Editing a minibinder against a bacterial GGDEF domain-containing protein

The target was a bacterial GGDEF domain-containing protein, and the sequence used may represent just one of its domains. The site comprised one face of a helix, the loop following it and a short neighbouring segment. The binder was a 68-residue minibinder.

Target sequence: MAQIANLECFKLLIKHEIGELKRIKKDLNLDEHIPGVDNFSIVLLYSEFSLKDYLQSVVSSMRASDIIATLDNFILCLLPGTDKEGGIHLAEGIKDFLGERGYYIVITYPEDGSSYEELMASLELYSSSKGKRVPAL

Starting binder sequence: NHLKFDFDSEEDIEKAEEFANKYAEHSLARFIKRLLSELKKTKDPKEREVIKKYAQKAINKIEDDVNQ

A model of the two together, with the target as the first chain:
């Protein structure tokens, strides 16, 4: 079951995960990619419905290492050890609960950026290309 | 000097998981658990060898750190 964090803690945990993976890469001389291990995904979910109608179901369907934050009608998920396909799979499993105007965006380290700032720029780029709003992170 | 695990052995995978739990405060402990979880899902021999290599490396690093 995932843990809920306030937005500031959520941002700090993303930065921490980046730093941890960079340290592990250096410490182990990790020169090969291990999908599902040396990466993480951020999944943004938007719904026009009230979050309290489905938040607990989302929380209970995720792993204990996963982190959730909320802002307005957005659910933000930090998924350690999850590649882009894994993040999409999770988002697709939830998509029907988001309603007709619901949507999701998946951003994956390191494919979509090697720093917090680069990941947030990719999020903004993906939202702009789809004509979708994202929260200011 | 270092504990050596046979990551094709269910018994040794369990021992490696117990090792990671014993040193759960070490940052590499989470990484080991991710590697072992991924190994259980991985069928491709080349991918399995990469996972096993880094699982052993991570365990060795924890041992070095705790034996200082």

The target helix presented Ile24 and Leu28 among the charged Glu17, Glu20, Arg23 and Asp27. The loop contributed residues from Asn29 to Val37, with Pro80 and Gly81 nearby. All structures and outcomes described here were computed, not measured. Each candidate carried one edit to the parent, the best design up to that point.

1. The first candidate had arginine in place of Glu38, a residue of binder helix 2 that lay against target Val37. Benchmarked against the parent, it ranked about equally for predicted binding. Arginine kept the Val37 contact, suggesting that either long side chain could serve, while binder Lys53 lost its salt bridge to target Glu32. The edit was not kept.

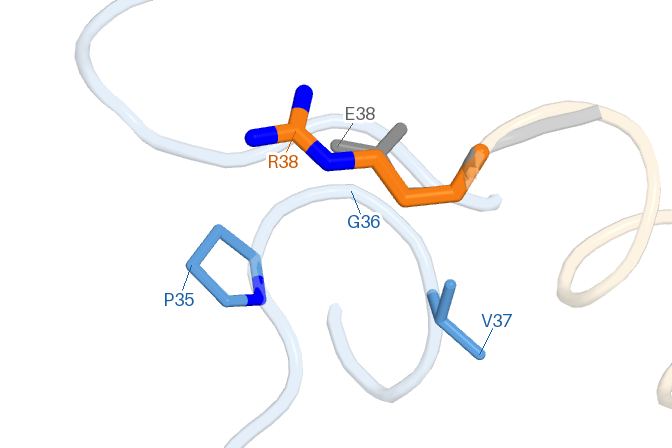
Arginine in place of Glu38 near target Pro35, Gly36 and Val37, with the old side chain gray, the new one orange and target residues blue. Each close-up shows one of several predicted models, with close polar atoms joined by dashes; some don't hold up in repeat predictions, and the text doesn't count them.

2. Leucine was put in place of Tyr54 in helix 3, which touched target Leu30 and Ile34 and hydrogen-bonded to the backbone of Asn29 and Asp31. Following this edit, predicted binding was greatly impaired. The binder could not be placed reliably on the target. Leucine has neither ring nor hydroxyl, and probably could not hold the loop as tyrosine had.

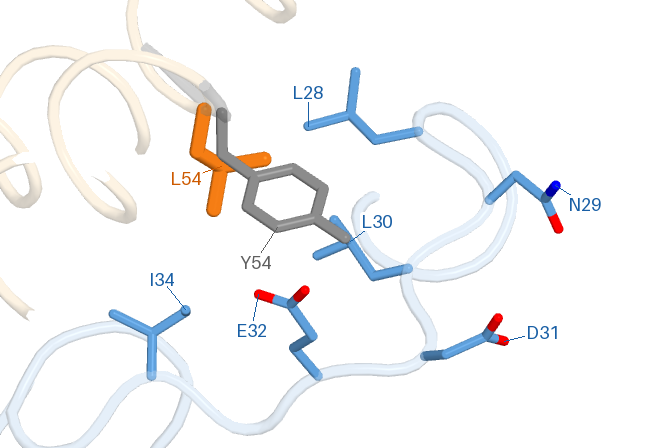
Leucine in place of Tyr54, with target Asn29, Leu30, Asp31 and Ile34.

3. Leucine was next put in place of Lys57 in helix 3, a hydrogen-bond donor to the backbone of target Leu28. This binder was predicted to be comparable to the parent. The leucine only grazed that residue, so the lysine's bond appeared dispensable. The parent was retained.

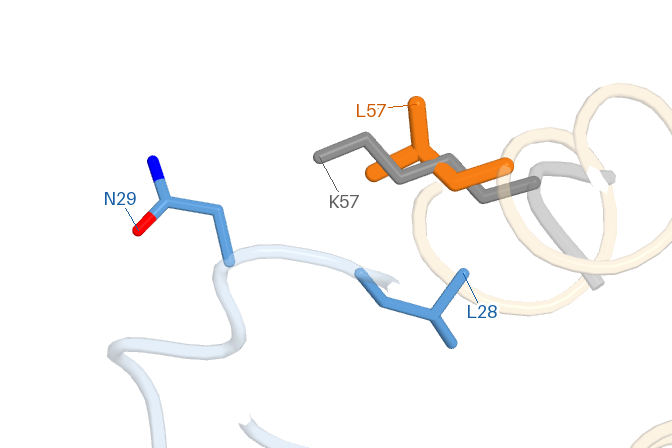
Leucine in place of Lys57, with target Leu28 and Asn29.

4. Tyrosine was put in place of Ser27, a binder loop residue hydrogen-bonded to target Arg23. The predicted effect was a large improvement. Tyrosine lay against target Arg23, Ile24 and Asp27 and formed a hydrogen bond with Asp27. Its ring probably covered helix surface beyond the reach of serine, while its hydroxyl suited the polar border. This candidate became the parent.

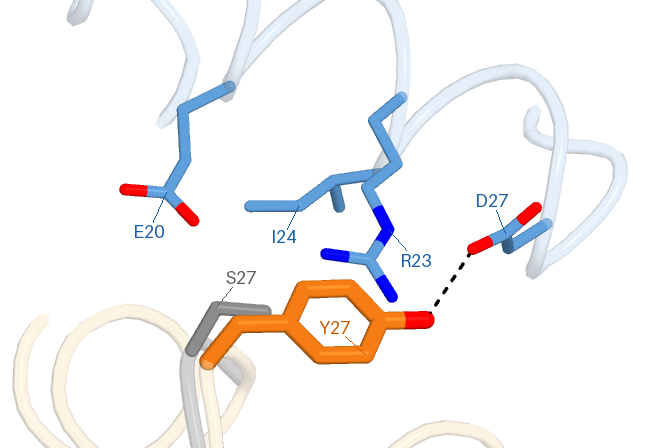
Tyrosine in place of Ser27, with target Arg23, Ile24 and Asp27.

5. Asparagine was put in place of the new Tyr27, with its contacts to target Arg23, Ile24 and Asp27. The variant ranked far below the parent for predicted binding. Asparagine touched only Arg23, apparently being too small to span the same surface.

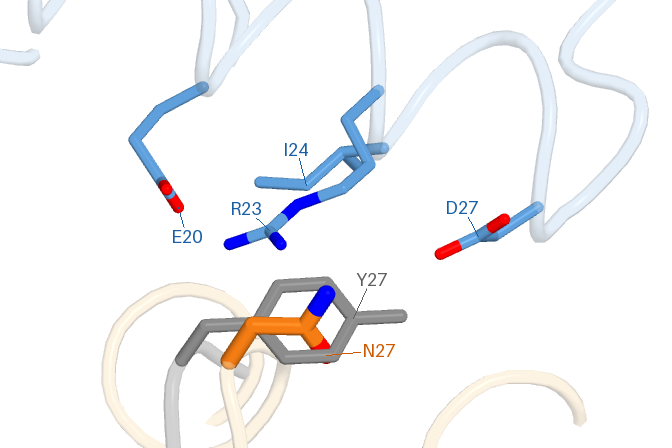
Asparagine in place of Tyr27, with target Arg23, Ile24 and Asp27.

6. Histidine in place of Tyr27 put a different ring at the same three target residues. The modelled complex showed essentially unchanged binding. Histidine rested on target Arg23 and hydrogen-bonded to both Arg23 and Asp27, although it missed Ile24. A flat ring able to bond to Asp27 seemed to be the useful common feature. Tyrosine was retained.

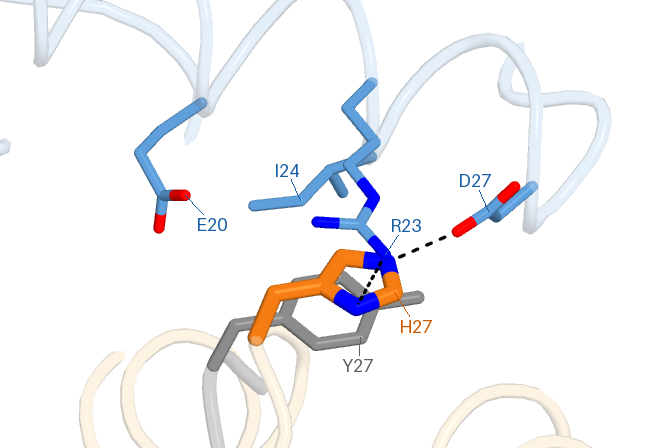
Histidine in place of Tyr27, with target Arg23, Ile24 and Asp27.

7. Arginine in place of Tyr27 exchanged the ring lying on target Arg23 and Ile24 for a flexible, positive side chain. This binder was predicted to be weaker than the parent. Arginine kept both contacts and formed salt bridges with target Glu20 and Asp27, but its charge lay close to that of Arg23, and binder Arg30 lost its own bridge to Glu20. Repulsion and competition may have outweighed the new pairs.

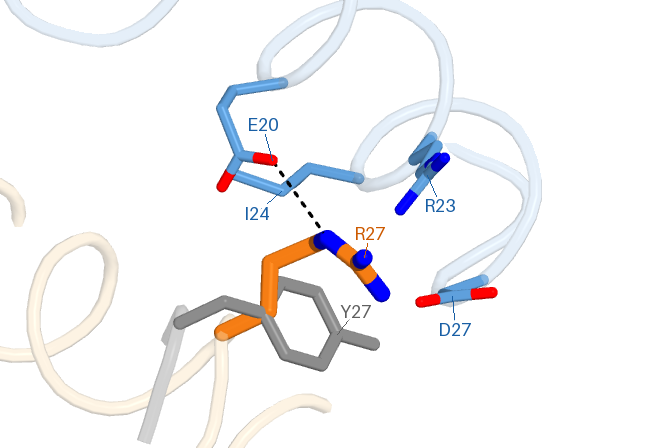
Arginine in place of Tyr27, with target Glu20, Arg23, Ile24 and Asp27.

8. Leucine was put in place of Arg34 in helix 2. The arginine had formed a salt bridge with target Glu17, hydrogen-bonded to the Val37 backbone and touched Pro80 and Gly81. The computed outcome was an improvement. Leucine settled against target Val37 and Gly81. Exposed polar bonds compete with water and can be worth little, so a compact nonpolar contact may have served better. This candidate became the parent.

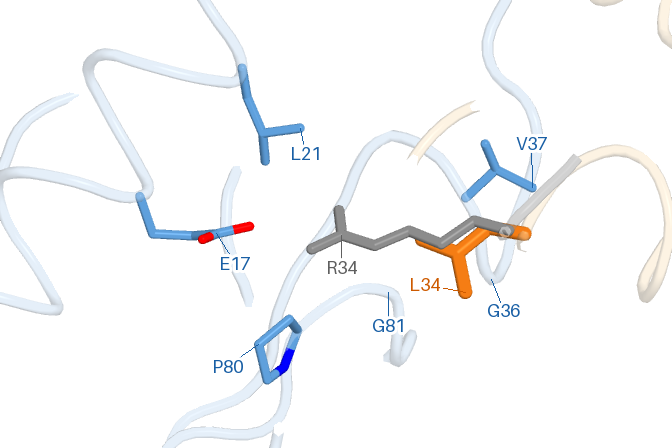
Leucine in place of Arg34, with target Glu17, Val37, Pro80 and Gly81.

9. Phenylalanine was put in place of Ile51 in helix 3, which made only marginal contact with target Ile34. The variant ranked level with the parent for predicted binding. The ring met Ile34 more fully, but binder Phe31 lost contact with target Leu30, and the changes may have cancelled. The edit was not kept.

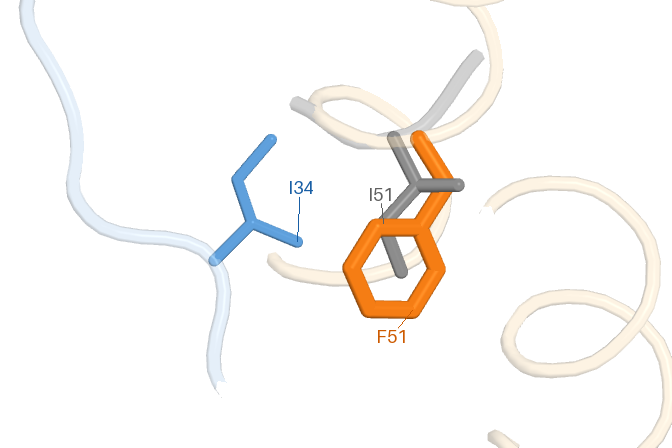
Phenylalanine in place of Ile51, with target Ile34.

10. Tryptophan was put in place of Leu35 in helix 2, which rested on target Ile34 and Val37. Following this edit, predicted binding was impaired. Tryptophan reached target Ile24, Leu28 and Val37 and hydrogen-bonded to the Val37 backbone. Binder Phe31 shifted from target Leu28, Leu30 and Val37 toward Glu20 and Leu21. The indole may have been too bulky for this nonpolar patch.

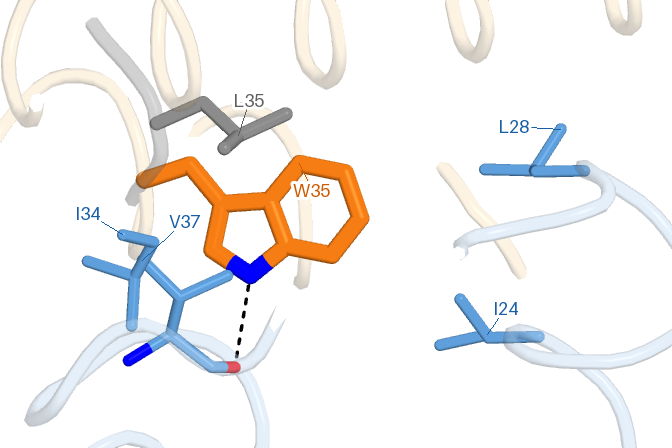
Tryptophan in place of Leu35, with target Ile24, Leu28, Ile34 and Val37.

11. Tyrosine was then put in place of Leu35, at the same contact with target Ile34 and Val37. This binder was predicted to be weaker than the parent. Tyrosine preserved both contacts, while binder Phe31 lost the same three partners as before. The ring's polar tip may have been poorly suited to these hydrophobic surroundings.

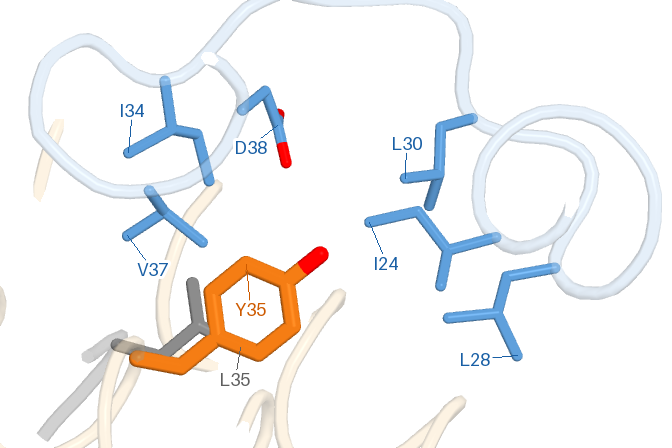
Tyrosine in place of Leu35, with target Ile34 and Val37.

12. Glutamate was put in place of Tyr27, which covered target Arg23 and Ile24 and bonded to Asp27. The predicted effect was a large impairment. Glutamate formed a salt bridge with Arg23 but gave up the ring's packing and approached the like charge of target Glu20. On this mixed surface, either charge apparently met a repelling neighbour.

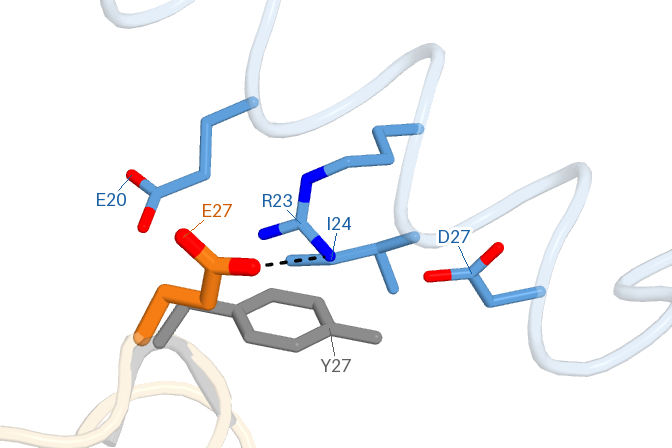
Glutamate in place of Tyr27, with target Glu20, Arg23, Ile24 and Asp27.

13. Tryptophan was put in place of Ala58 in helix 3, which just brushed target Leu28. The variant ranked far below the parent for predicted binding. No dependable arrangement of the complex emerged, so its contacts could not be read. The position probably lacked room for so large a residue.

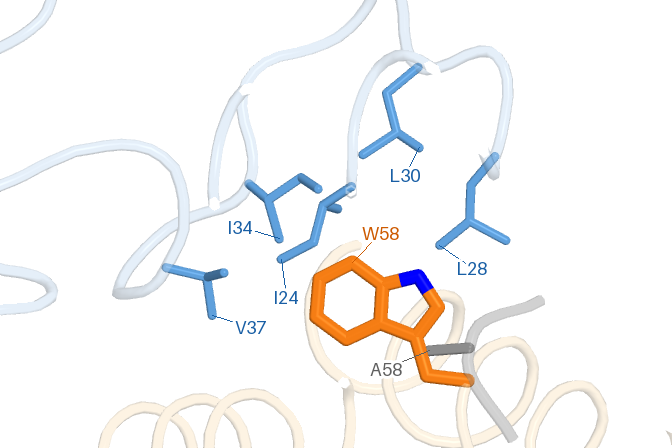
Tryptophan in place of Ala58, with target Ile24, Leu28 and Leu30.

14. Arginine was again put in place of Glu38, beside target Val37, now in a parent carrying Tyr27 and Leu34. The modelled complex showed improved binding. Arginine only skimmed target Ile34, Pro35 and Val37, while binder Lys57 gained packing against target Leu28. These contacts did not clearly explain the gain, but comparison with candidate 1 suggested that the edit's value depended on its background. This candidate became the parent.

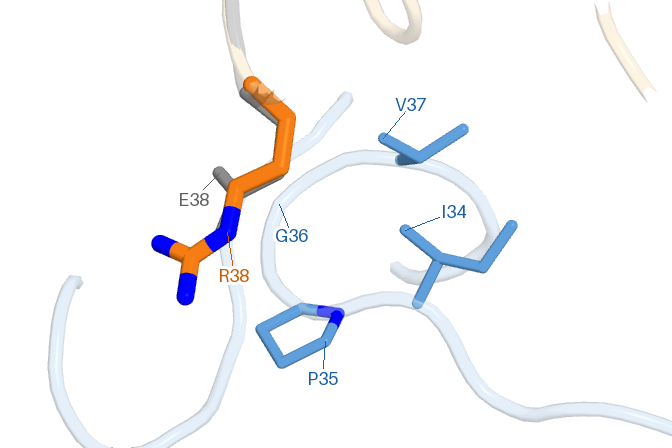
Arginine in place of Glu38, with target Ile34, Pro35 and Val37.

15. Arginine was restored in place of binder Leu34, which lay against target Val37. This binder was predicted to be weaker than the parent. The salt bridge to target Glu17 and the contacts with Pro80 and Gly81 returned, but binder Leu35 lost its contact with target Ile34. As in candidate 8, a compact nonpolar residue appeared preferable to one making more polar contacts.

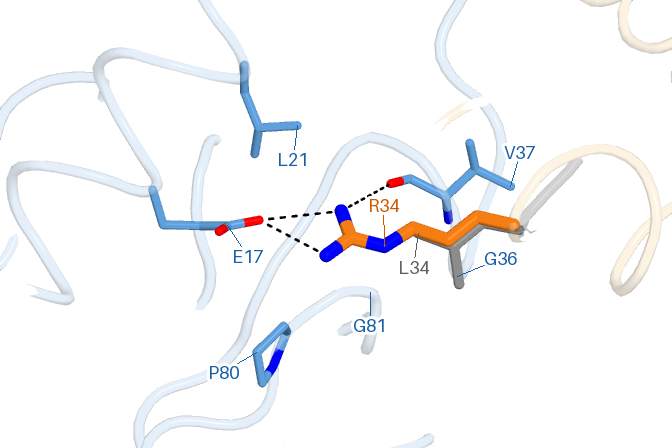
Arginine in place of Leu34, with target Glu17, Val37, Pro80 and Gly81.

16. Glutamine was put in place of binder Leu28 in helix 2, which nestled against target Ile24 and Leu28. The computed outcome was a large impairment. Glutamine touched the same two residues, so the difference probably lay in chemistry: an amide pressed against hydrocarbon gives up water without gaining a hydrogen-bond partner.

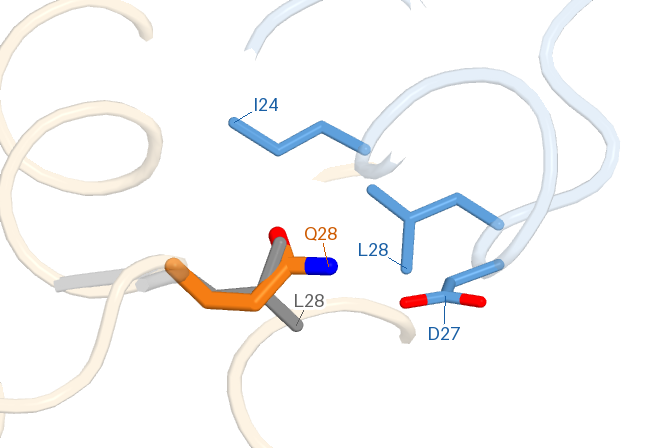
Glutamine in place of binder Leu28, with target Ile24 and Leu28.

17. Histidine was put in place of Val50 in helix 3, which touched target Glu32 and Ile34. The variant ranked below the parent for predicted binding. Histidine kept only the Glu32 contact, suggesting that the small, nonpolar valine fitted better against Ile34.

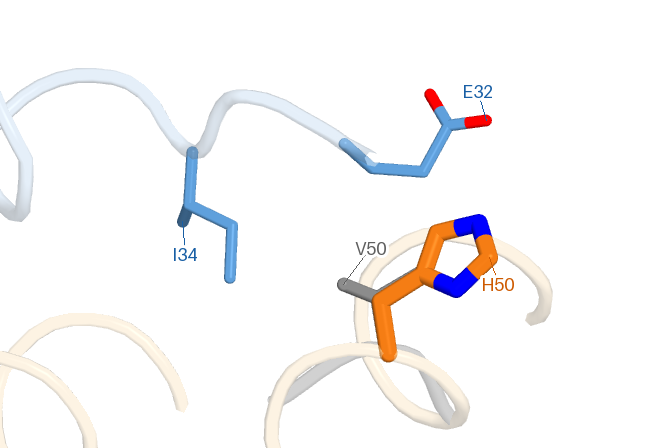
Histidine in place of Val50, with target Glu32 and Ile34.

18. Serine was restored in place of Tyr27, which contacted target Arg23, Ile24 and Asp27. Following this edit, predicted binding was greatly impaired. Serine made only its hydrogen bond to Arg23, and binder Phe31 lost contact with target Leu30. The ring thus appeared to remain important after the later edits.

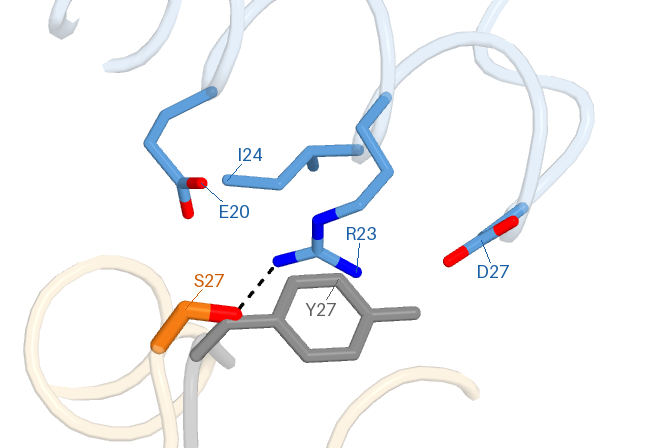
Serine in place of Tyr27, with target Arg23, Ile24 and Asp27.

19. Phenylalanine was put in place of Leu35, which lay on target Ile34 and Val37. This binder was predicted to be comparable to the parent. The ring kept both contacts and added target Leu28. Binder Phe31 shifted much as in candidates 10 and 11, so that movement alone could not explain their losses; the extra size or polar groups of tryptophan and tyrosine were likelier causes. Leucine was retained.

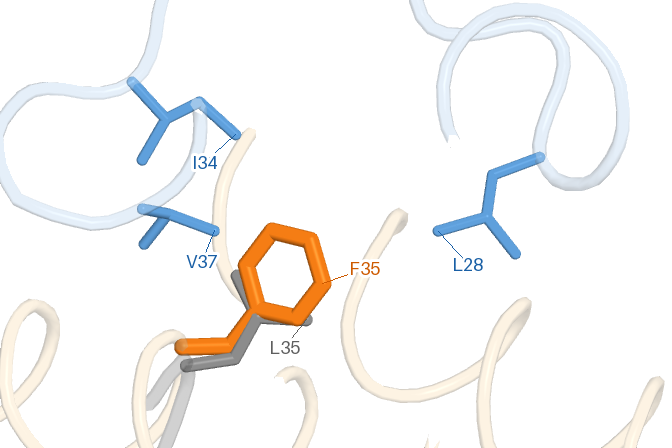
Phenylalanine in place of Leu35, with target Leu28, Ile34 and Val37.

The best design was candidate 14, with tyrosine in place of Ser27, leucine in place of Arg34 and arginine in place of Glu38. Its predicted binding was far better than that of the starting design, and its interface was modelled with confidence.

Final binder sequence: NHLKFDFDSEEDIEKAEEFANKYAEHYLARFIKLLLSRLKKTKDPKEREVIKKYAQKAINKIEDDVNQ

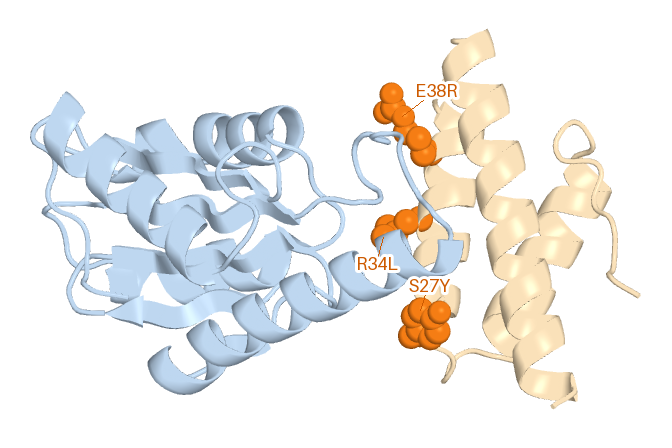
The final complex, with the target pale blue, the binder pale orange and side chains that differ from the start shown as orange spheres.

For this target, the predictions favored a nonpolar core on target Ile24, Leu28, Leu30, Ile34 and Val37. The binder supplied it with leucines at 28, 34 and 35, valine at 50 and Phe31, which was never edited; phenylalanine was also tolerated at 35 and 51. At the polar borders they favored rings that form hydrogen bonds: tyrosine or histidine at binder position 27, facing target Arg23 and Asp27, and tyrosine at 54, along the target loop. Arginine at 38 helped only in the later background. The predictions disfavored small or charged residues at binder position 27, polar ones at 28 and 50, arginine at 34, tryptophan or tyrosine at 35, leucine at 54 and tryptophan at 58.